A tyrosine on a β-strand, followed by a proline and a loop asparagine, marks the binding site on the target, a transcriptional regulator from Bacteroidales. The binder is an antibody Fv. Every structure and outcome described here is computed, and none rests on a binding measurement.

Target sequence: MKRLSNRQEQVMALIWEHGPLTVSRLIILIDGHLHFNTISTVVRELDRIGFLGHDNESRPFLYYPNITKDGYIKELIDSISYRFFNGDKEKLANFIRDIG

Starting design: VH: EVQLVESGPALVKPTQTLTLTCSFSGFSLSTGDVRLSWIRQPPGKALEWLALIHVYNGKAYITYSSSLKTRLTISKDTSKSQVVLTMTNMDPVDTATYYCARTPLSSFEGSSAFDLWGRGTLVTVSS VL: QPVLTQPPSASGTPGQRVTISCSGSSSNIGVFYVSWYQQVPGTAPKLLIYGDNKRPSGVPDRFSGSKSATSASLAISGLQSEDEADYYCAARDSSGSGDRVFGGGTKLTVL

The two are predicted to dock like this:
């Protein structure tokens, strides 16, 4: 699974927190002006790559997540474990406890 | 045991409304980590997706097939672990086996698949 | 016409390798994961392949999936008589309702 950009993760985090949202609601939640085309482009890309879906009935489109927050976090943790801890999740867990 | 079971009438007359129930056990729709769909298959023909429902933060979100949306309604009964599909104005071309199917949302690769199917229920629309 | 195109039939003898194609477009297979289902007549479909090429637990490794551009392929090696079934590909489709689309199905006969 390809890593999302910071803006893409911000959009996903808002949808995971608030439930399905329109682009207009996302803009209000992020920064209320100059970002419409930026946010709409991010949302359409997340939909194109399958992180979001939308129903065909609503206008404007209501975007819902196709993966849970926990599912995405698990894949990130698996990547960290594989790349930096030789797949040993116990070593990763110990690392987290020691820094925290 | 994780299961899906479809129930409803085997025979419906043209113009009548079909009501089908999907009873599920061994998982919860309310946790938001699964989605349920209705899918049908006319005898000897391909599978056709009809509708989905998922629950997020206590609210139900529903998507219908665009070609059938005016005829379909999904609701849930949280107290009974059931999802109900209603289809209006039935016609002989709607004769099919109707399936309830689950999509897991816990991994990205699995979120496009139906990992659990009910046995299906045959609905015949008599002429 | 189904959005995803499959050959209507395929055949092979026990021990052989058979492939079943699934042709789509940039609005479905080109961007979304493909899944494959086995349906023994009179039974419900069973998930065989997800994520283009992954097998759920309990599916033998003689079943494999692959994808190139806008086409997907299911391969069955070491063909067995119990593999005689209908096979369907599926993917999400962004040009329609954002919902799942299925291939027309392939009837596999084991000779």
């Amino acid at each position: 699974m390809k890593r999302l950009s910071n803006r893409q993760e911000q959009v996903m985090a808002l949808i995971w927190e608030h439930g399905p949202l329109t682009v207009s609601r996302l803009i209000i939640l992020i920064d209320g002006h100059l970002h419409f085309n930026t946010i709409s482009t991010v949302v359409r890309e997340l939909d194109r790559i399958g992180f979001l879906g939308h129903d065909n009935e609503s206008r404007p489109f209501l975007y819902y997540p196709n993966i849970t927050k926990d599912g995405y976090i698990k894949e990130l943790i698996d990547s960290i474990s594989y790349r930096f801890f030789n797949g040993d999740k116990e070593k990763l867990a110990n690392f987290i406890r020691d820094i925290g | 045991e994780v299961q899906l079971v479809e129930s409803g009438p085997a025979l419906v007359k043209p113009t009548q409304t079909l009501t089908l129930t999907c009873s599920f056990s061994g998982f919860s729709l309310s946790t938001g980590d699964v989605r349920l769909s209705w899918i049908r298959q006319p005898p000897g023909k391909a599978l056709e997706w009809l509708a989905l429902i998922h629950v997020y933060n206590g609210k139900a979100y529903i998507t219908y097939s665009s070609s059938l949306k005016t005829r379909l309604t999904i609701s849930k009964d949280t107290s009974k672990s059931q999802v109900v599909l209603t289809m209006t104005n039935m016609d002989p071309v709607d004769t099919a086996t109707y399936y309830c199917a689950r999509t897991p949302l816990s991994s990205f690769e699995g979120s496009s698949a139906f990992d659990l199917w009910g046995r299906g229920t045959l609905v015949t629309v008599s002429s | 016409q189904p959005v995803l195109t499959q050959p209507p039939s395929a055949s092979g003898t026990p021990g052989q390798r058979v492939t079943i194609s699934c042709s789509g477009s940039s609005s479905n297979i080109g961007v979304f994961y493909v899944s494959w289902y086995q349906q023994v007549p009179g039974t419900a479909p069973k998930l065989l392949i997800y994520g283009d090429n992954k097998r759920p637990s309990g599916v033998p490794d003689r079943f494999s999936g692959s994808k190139s551009a806008t086409s997907a392929s299911l391969a069955i090696s070491g063909l067995q008589s119990e593999d005689e079934a209908d096979y369907y590909c599926a993917a999400r489709d962004s040009s329609g309702s954002g919902d799942r689309v299925f291939g027309g199905g392939t009837k596999l006969t084991v000779l």

Binder residues carry the prefix H: or L: for the heavy or light chain, and target residues carry none. Numbering is sequential along each chain and follows no antibody scheme. Each mutant is made from, and compared with, the best design so far, called the incumbent.

The first mutant, H:S106T + H:S107N, alters neighbouring serines in CDR-H3. H:Ser106 grazes Thr68 and Gly71, and H:Ser107 grazes Ile67 and Glu75. Predicted binding is about the same, and the starting design remains the incumbent. Both new residues touch the target only lightly, suggesting that this edge accepts other small polar side chains.

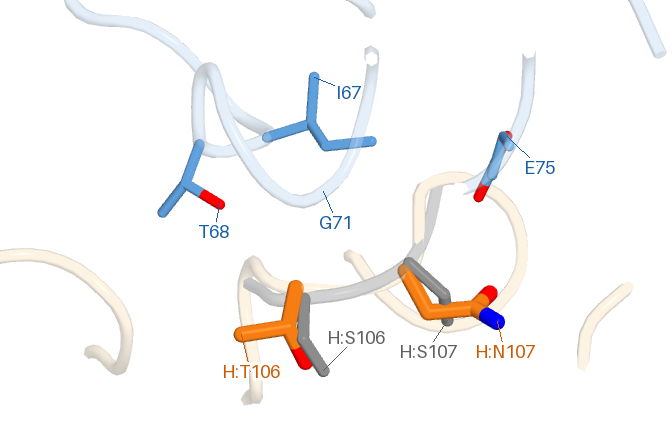
H:S106T + H:S107N near Ile67, Thr68, Gly71 and Glu75, with old side chains in gray, new ones in orange and target residues in blue. In every panel, a dashed line is a polar contact in that particular model; the text goes by what most predictions agree on, which may be fewer bonds.

H:L105F replaces a CDR-H3 leucine whose backbone hydrogen-bonds to both the backbone and the side chain of Thr68. The mutant is predicted to bind worse. It has no reliable placement on the target, so any reason is conjecture, but a rigid ring may crowd the close approach these bonds require.

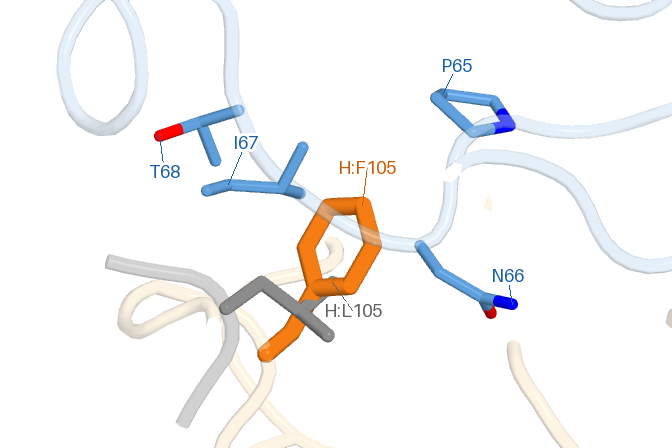
H:L105F beside Pro65, Asn66, Ile67 and Thr68.

H:L105I puts an isomer of leucine on the same Thr68-bound backbone. By the model, it is less likely to bind, and its pose is uncertain too. Size alone cannot be the issue; branching next to the backbone may disturb the local conformation.

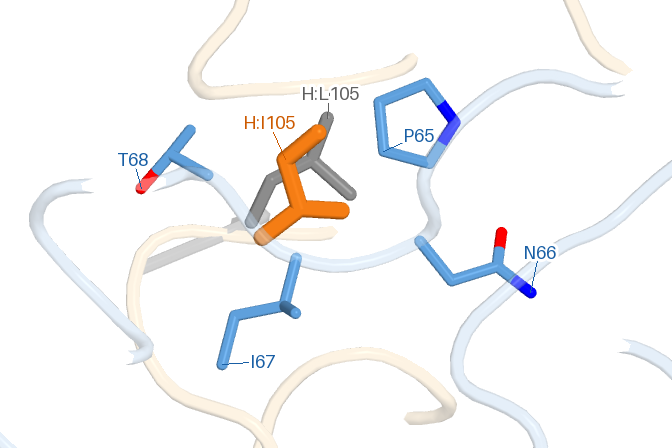
H:L105I with Pro65, Asn66, Ile67 and Thr68.

In CDR-L3, L:G96L adds a side chain to a glycine whose backbone hydrogen-bonds to Asn56. A weaker binder is expected, and no dependable pose emerges. The loop may need a backbone shape that glycine adopts more easily than leucine.

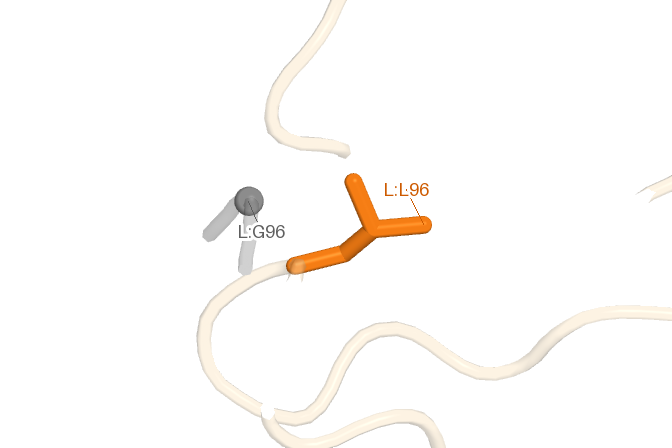
L:G96L, with no target residue near enough to be drawn.

H:L105P returns to the leucine that bonds with Thr68. This mutant is predicted to bind far worse and cannot be placed with confidence. Proline lacks an amide hydrogen and restricts the backbone, either of which could undo the pairing.

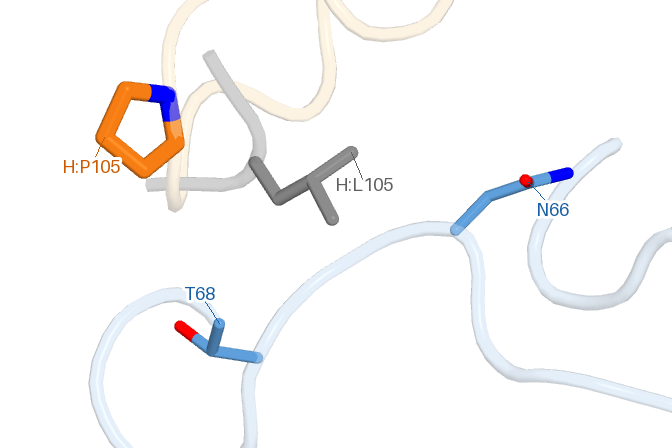
H:L105P overlaid on the incumbent's pose, beside Asn66 and Thr68.

H:S106A removes the hydroxyl from the serine that brushes Thr68 and Gly71. The model finds the mutant less likely to bind and does not settle on a pose. Since threonine is tolerated in the earlier pair, the hydroxyl may help to organise the loop.

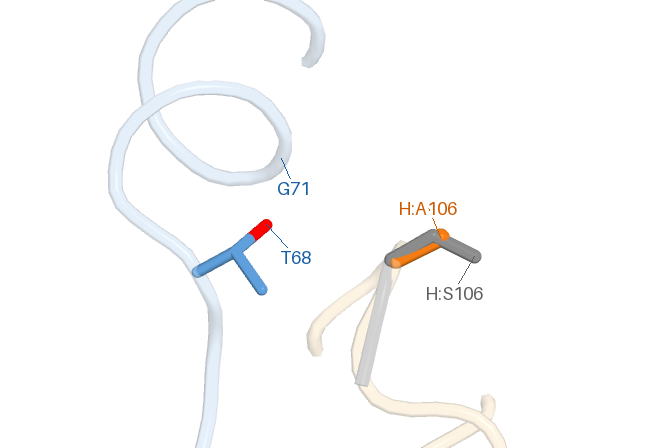
H:S106A next to Thr68 and Gly71.

H:G110L replaces a CDR-H3 glycine that makes no lasting contact with the target. The mutant is expected to be a far stronger binder and becomes the incumbent. The leucine makes no lasting contact either. Elsewhere, the framework residue H:Ile62 gains backbone hydrogen bonds with Asp55 and Asn56 and packs against Glu57, while L:Phe32 leaves Arg48. The effect appears indirect, perhaps a stiffer CDR-H3 that seats the whole Fv differently.

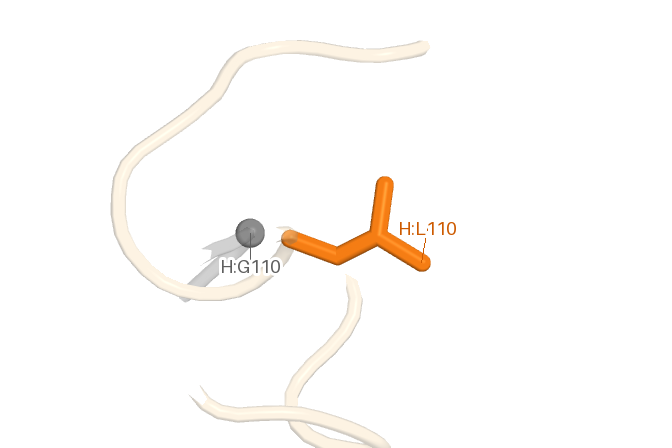
H:G110L, with no target residue within drawing distance.

In CDR-H2, H:H54I replaces a histidine lying loosely against Tyr64 and Pro65. Binding is predicted to be far worse. The isoleucine does pack against Tyr64, but H:Arg35 loses its hydrogen bond to the Pro65 backbone, H:Tyr56 leaves Pro20, and H:Ile62 loses its bond to Asp55. In these surroundings, the new packing seems to displace its neighbours, and gains elsewhere, including a salt bridge from L:Arg92 to Asp47, do not compensate.

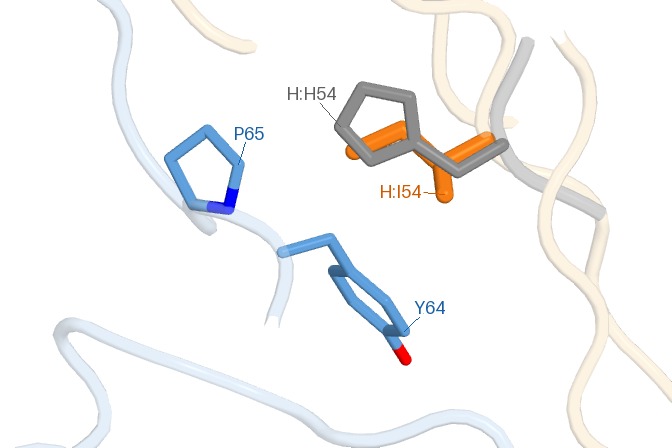
H:H54I facing Tyr64 and Pro65.

H:S107T adds a methyl group to the serine that skims Ile67 and Glu75. The predicted strength of binding is essentially unchanged, so the incumbent stays. Threonine keeps the same light contacts, as asparagine does.

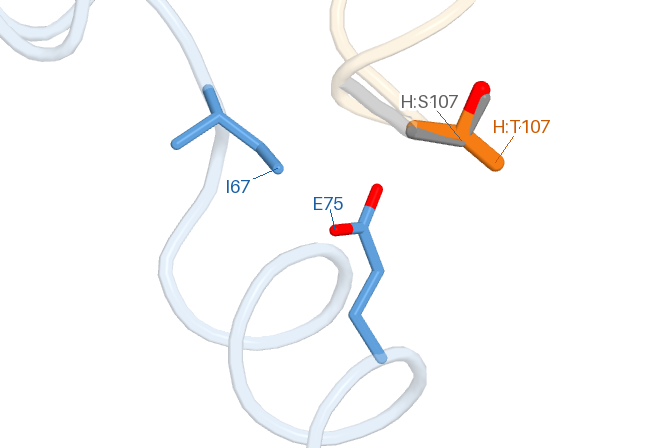
H:S107T near Ile67 and Glu75.

H:S107H brings an imidazole ring to that same serine position by Ile67 and Glu75. The mutant is expected to be a weaker binder. Histidine forms a hydrogen bond to Glu75, but H:Ile62 loses its packing against Glu57 and H:Lys69 its hold on Asn56. The larger side chain may tilt the Fv away from that loop.

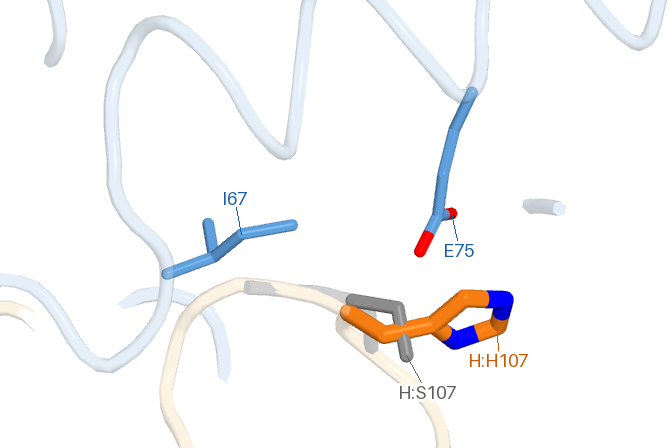
H:S107H with Ile67 and Glu75.

H:H54W + H:Y56I changes both the histidine near Tyr64 and Pro65 and a CDR-H2 tyrosine that hydrogen-bonds to the Trp16 backbone and rests on Gly19, Pro20 and Pro65. The pair is predicted to bind worse. Tryptophan packs against Tyr64 and isoleucine keeps both prolines, but the bond to Trp16 disappears, as do those from H:Ile62 to Asp55 and Asn56. Either replacement could be responsible.

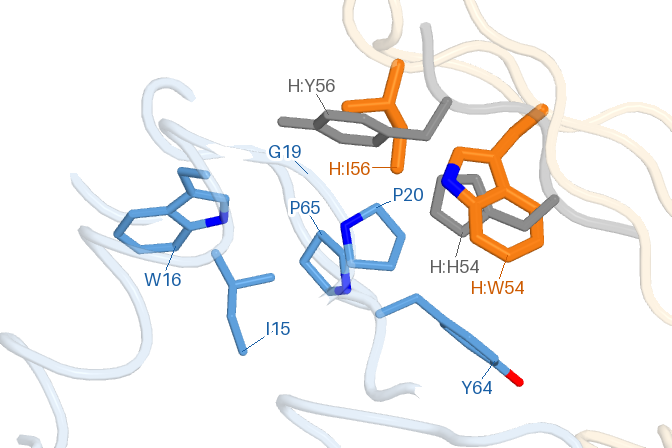
H:H54W + H:Y56I among Ile15, Trp16, Gly19, Pro20, Tyr64 and Pro65.

L:R92H shortens a CDR-L3 arginine that, in the incumbent, only brushes Gly50, Leu52 and Asn66. By the model, the mutant is far less likely to bind, and its position on the target is unresolved. Such faint contacts do not explain so large an effect.

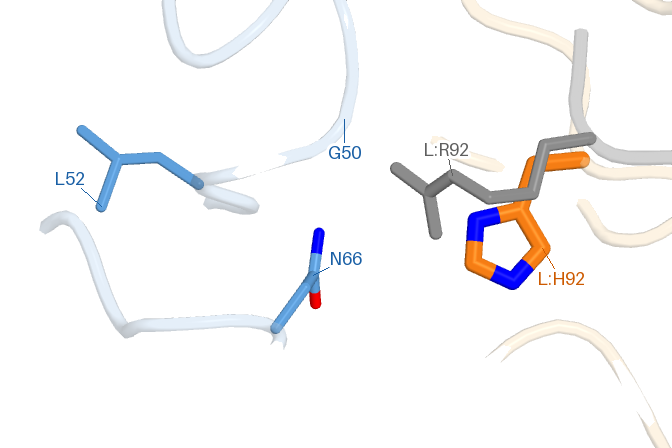
L:R92H near Gly50, Leu52 and Asn66.

H:R35L + L:V31M alters the first CDR of each chain. H:Arg35 hydrogen-bonds to Asn66 and the Pro65 backbone, while L:Val31 grazes Arg48. A far weaker binder is expected. Methionine packs against Arg48, but leucine hardly reaches Asn66, and H:Ile62 and H:Tyr64 lose contacts with Glu57. Removing the polar partner of Asn66 is a plausible cause, although neither replacement is tested alone.

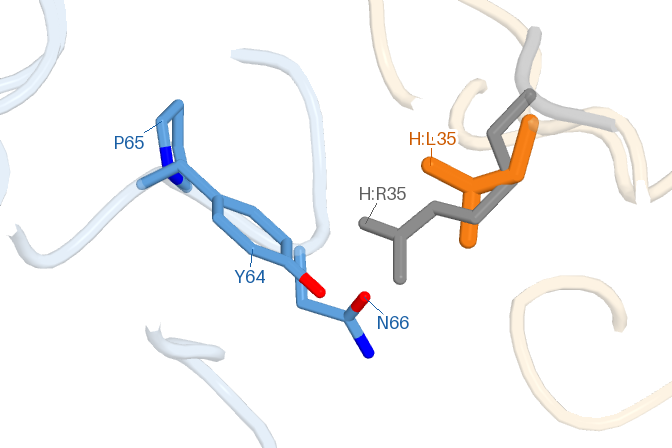
The H:R35L replacement with Tyr64, Pro65 and Asn66.

H:D33K reverses the charge of a CDR-H1 aspartate in slight contact with Thr68. The mutant is predicted to bind better and takes over as the incumbent. Lysine packs against Thr68, while H:Phe108 loses its packing against Gly50. No salt bridge appears, so the longer side chain may matter more than the charge.

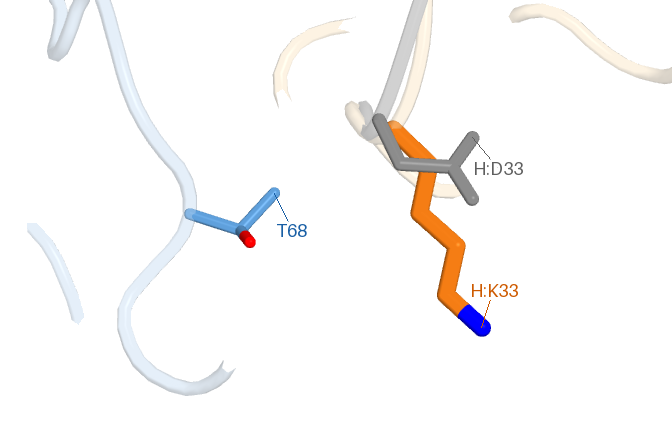
H:D33K beside Thr68.

H:R35Q + H:H54I replaces two residues that both pack against Tyr64 in this incumbent, the arginine also bonding to Pro65 and Asn66. The model finds the mutant more likely to bind, and it becomes the new incumbent. Glutamine keeps a hydrogen bond to Asn66, and isoleucine packs against Tyr64. H:Leu105 gains a backbone bond to Thr68 and H:Phe108 reaches Tyr72, though bonds to Trp16, Pro65 and Glu75 are lost. Since H:H54I alone fares badly earlier, the shorter glutamine may leave room for isoleucine that arginine does not. That remains an inference, because H:Q35 is never tried alone and H:Lys33 is now present too.

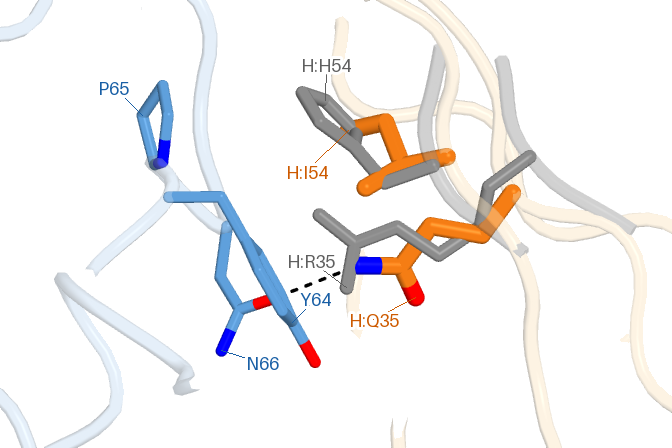
H:R35Q + H:H54I against Tyr64, Pro65 and Asn66.

H:K33D restores aspartate in place of the lysine lying against Thr68. Predicted binding hardly changes, and the lysine is retained. Aspartate again touches Thr68 only lightly, so the advantage of lysine seems to depend on the residues around it.

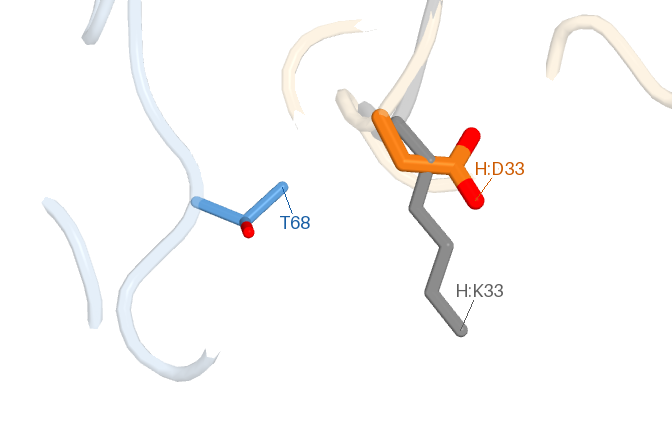
H:K33D next to Thr68.

The best design overall is therefore H:D33K + H:R35Q + H:H54I + H:G110L. It has a confidently modelled interface and is predicted to bind far better than the starting design.

Final design: VH: EVQLVESGPALVKPTQTLTLTCSFSGFSLSTGKVQLSWIRQPPGKALEWLALIIVYNGKAYITYSSSLKTRLTISKDTSKSQVVLTMTNMDPVDTATYYCARTPLSSFELSSAFDLWGRGTLVTVSS VL: QPVLTQPPSASGTPGQRVTISCSGSSSNIGVFYVSWYQQVPGTAPKLLIYGDNKRPSGVPDRFSGSKSATSASLAISGLQSEDEADYYCAARDSSGSGDRVFGGGTKLTVL

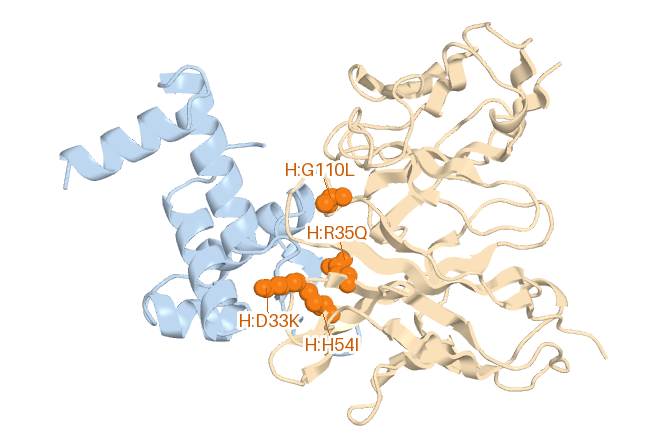
The final complex, with the target in pale blue, the binder in pale orange and the side chains that differ from the start as orange spheres.

The predictions favor a binder that follows the target from Tyr64 to Thr68, offering hydrophobic packing to Tyr64 and a polar partner to Asn66. H:Ile54 and H:Gln35 supply these and are best adopted together. Thr68 pairs with the backbone of H:105, where leucine is preferred to phenylalanine, isoleucine and especially proline. On either side, aromatic residues cover the surface in the final model: H:Tyr56 and H:Tyr61 over Pro20, and H:Phe108 over Phe51, Ile67 and Tyr72. The framework residues H:Ile62, H:Tyr64 and H:Lys69 hold the loop from Asp55 to Glu57.

Away from the main contacts, the predictions favor leucine over glycine at H:110, a hydroxyl at H:106, a small polar side chain at H:107, arginine at L:92 and glycine at L:96, while H:33 finally accepts either charge. They disfavor gaining a local contact at the expense of the Asp55 to Glu57 loop, a trade that recurs among the mutants expected to bind more weakly.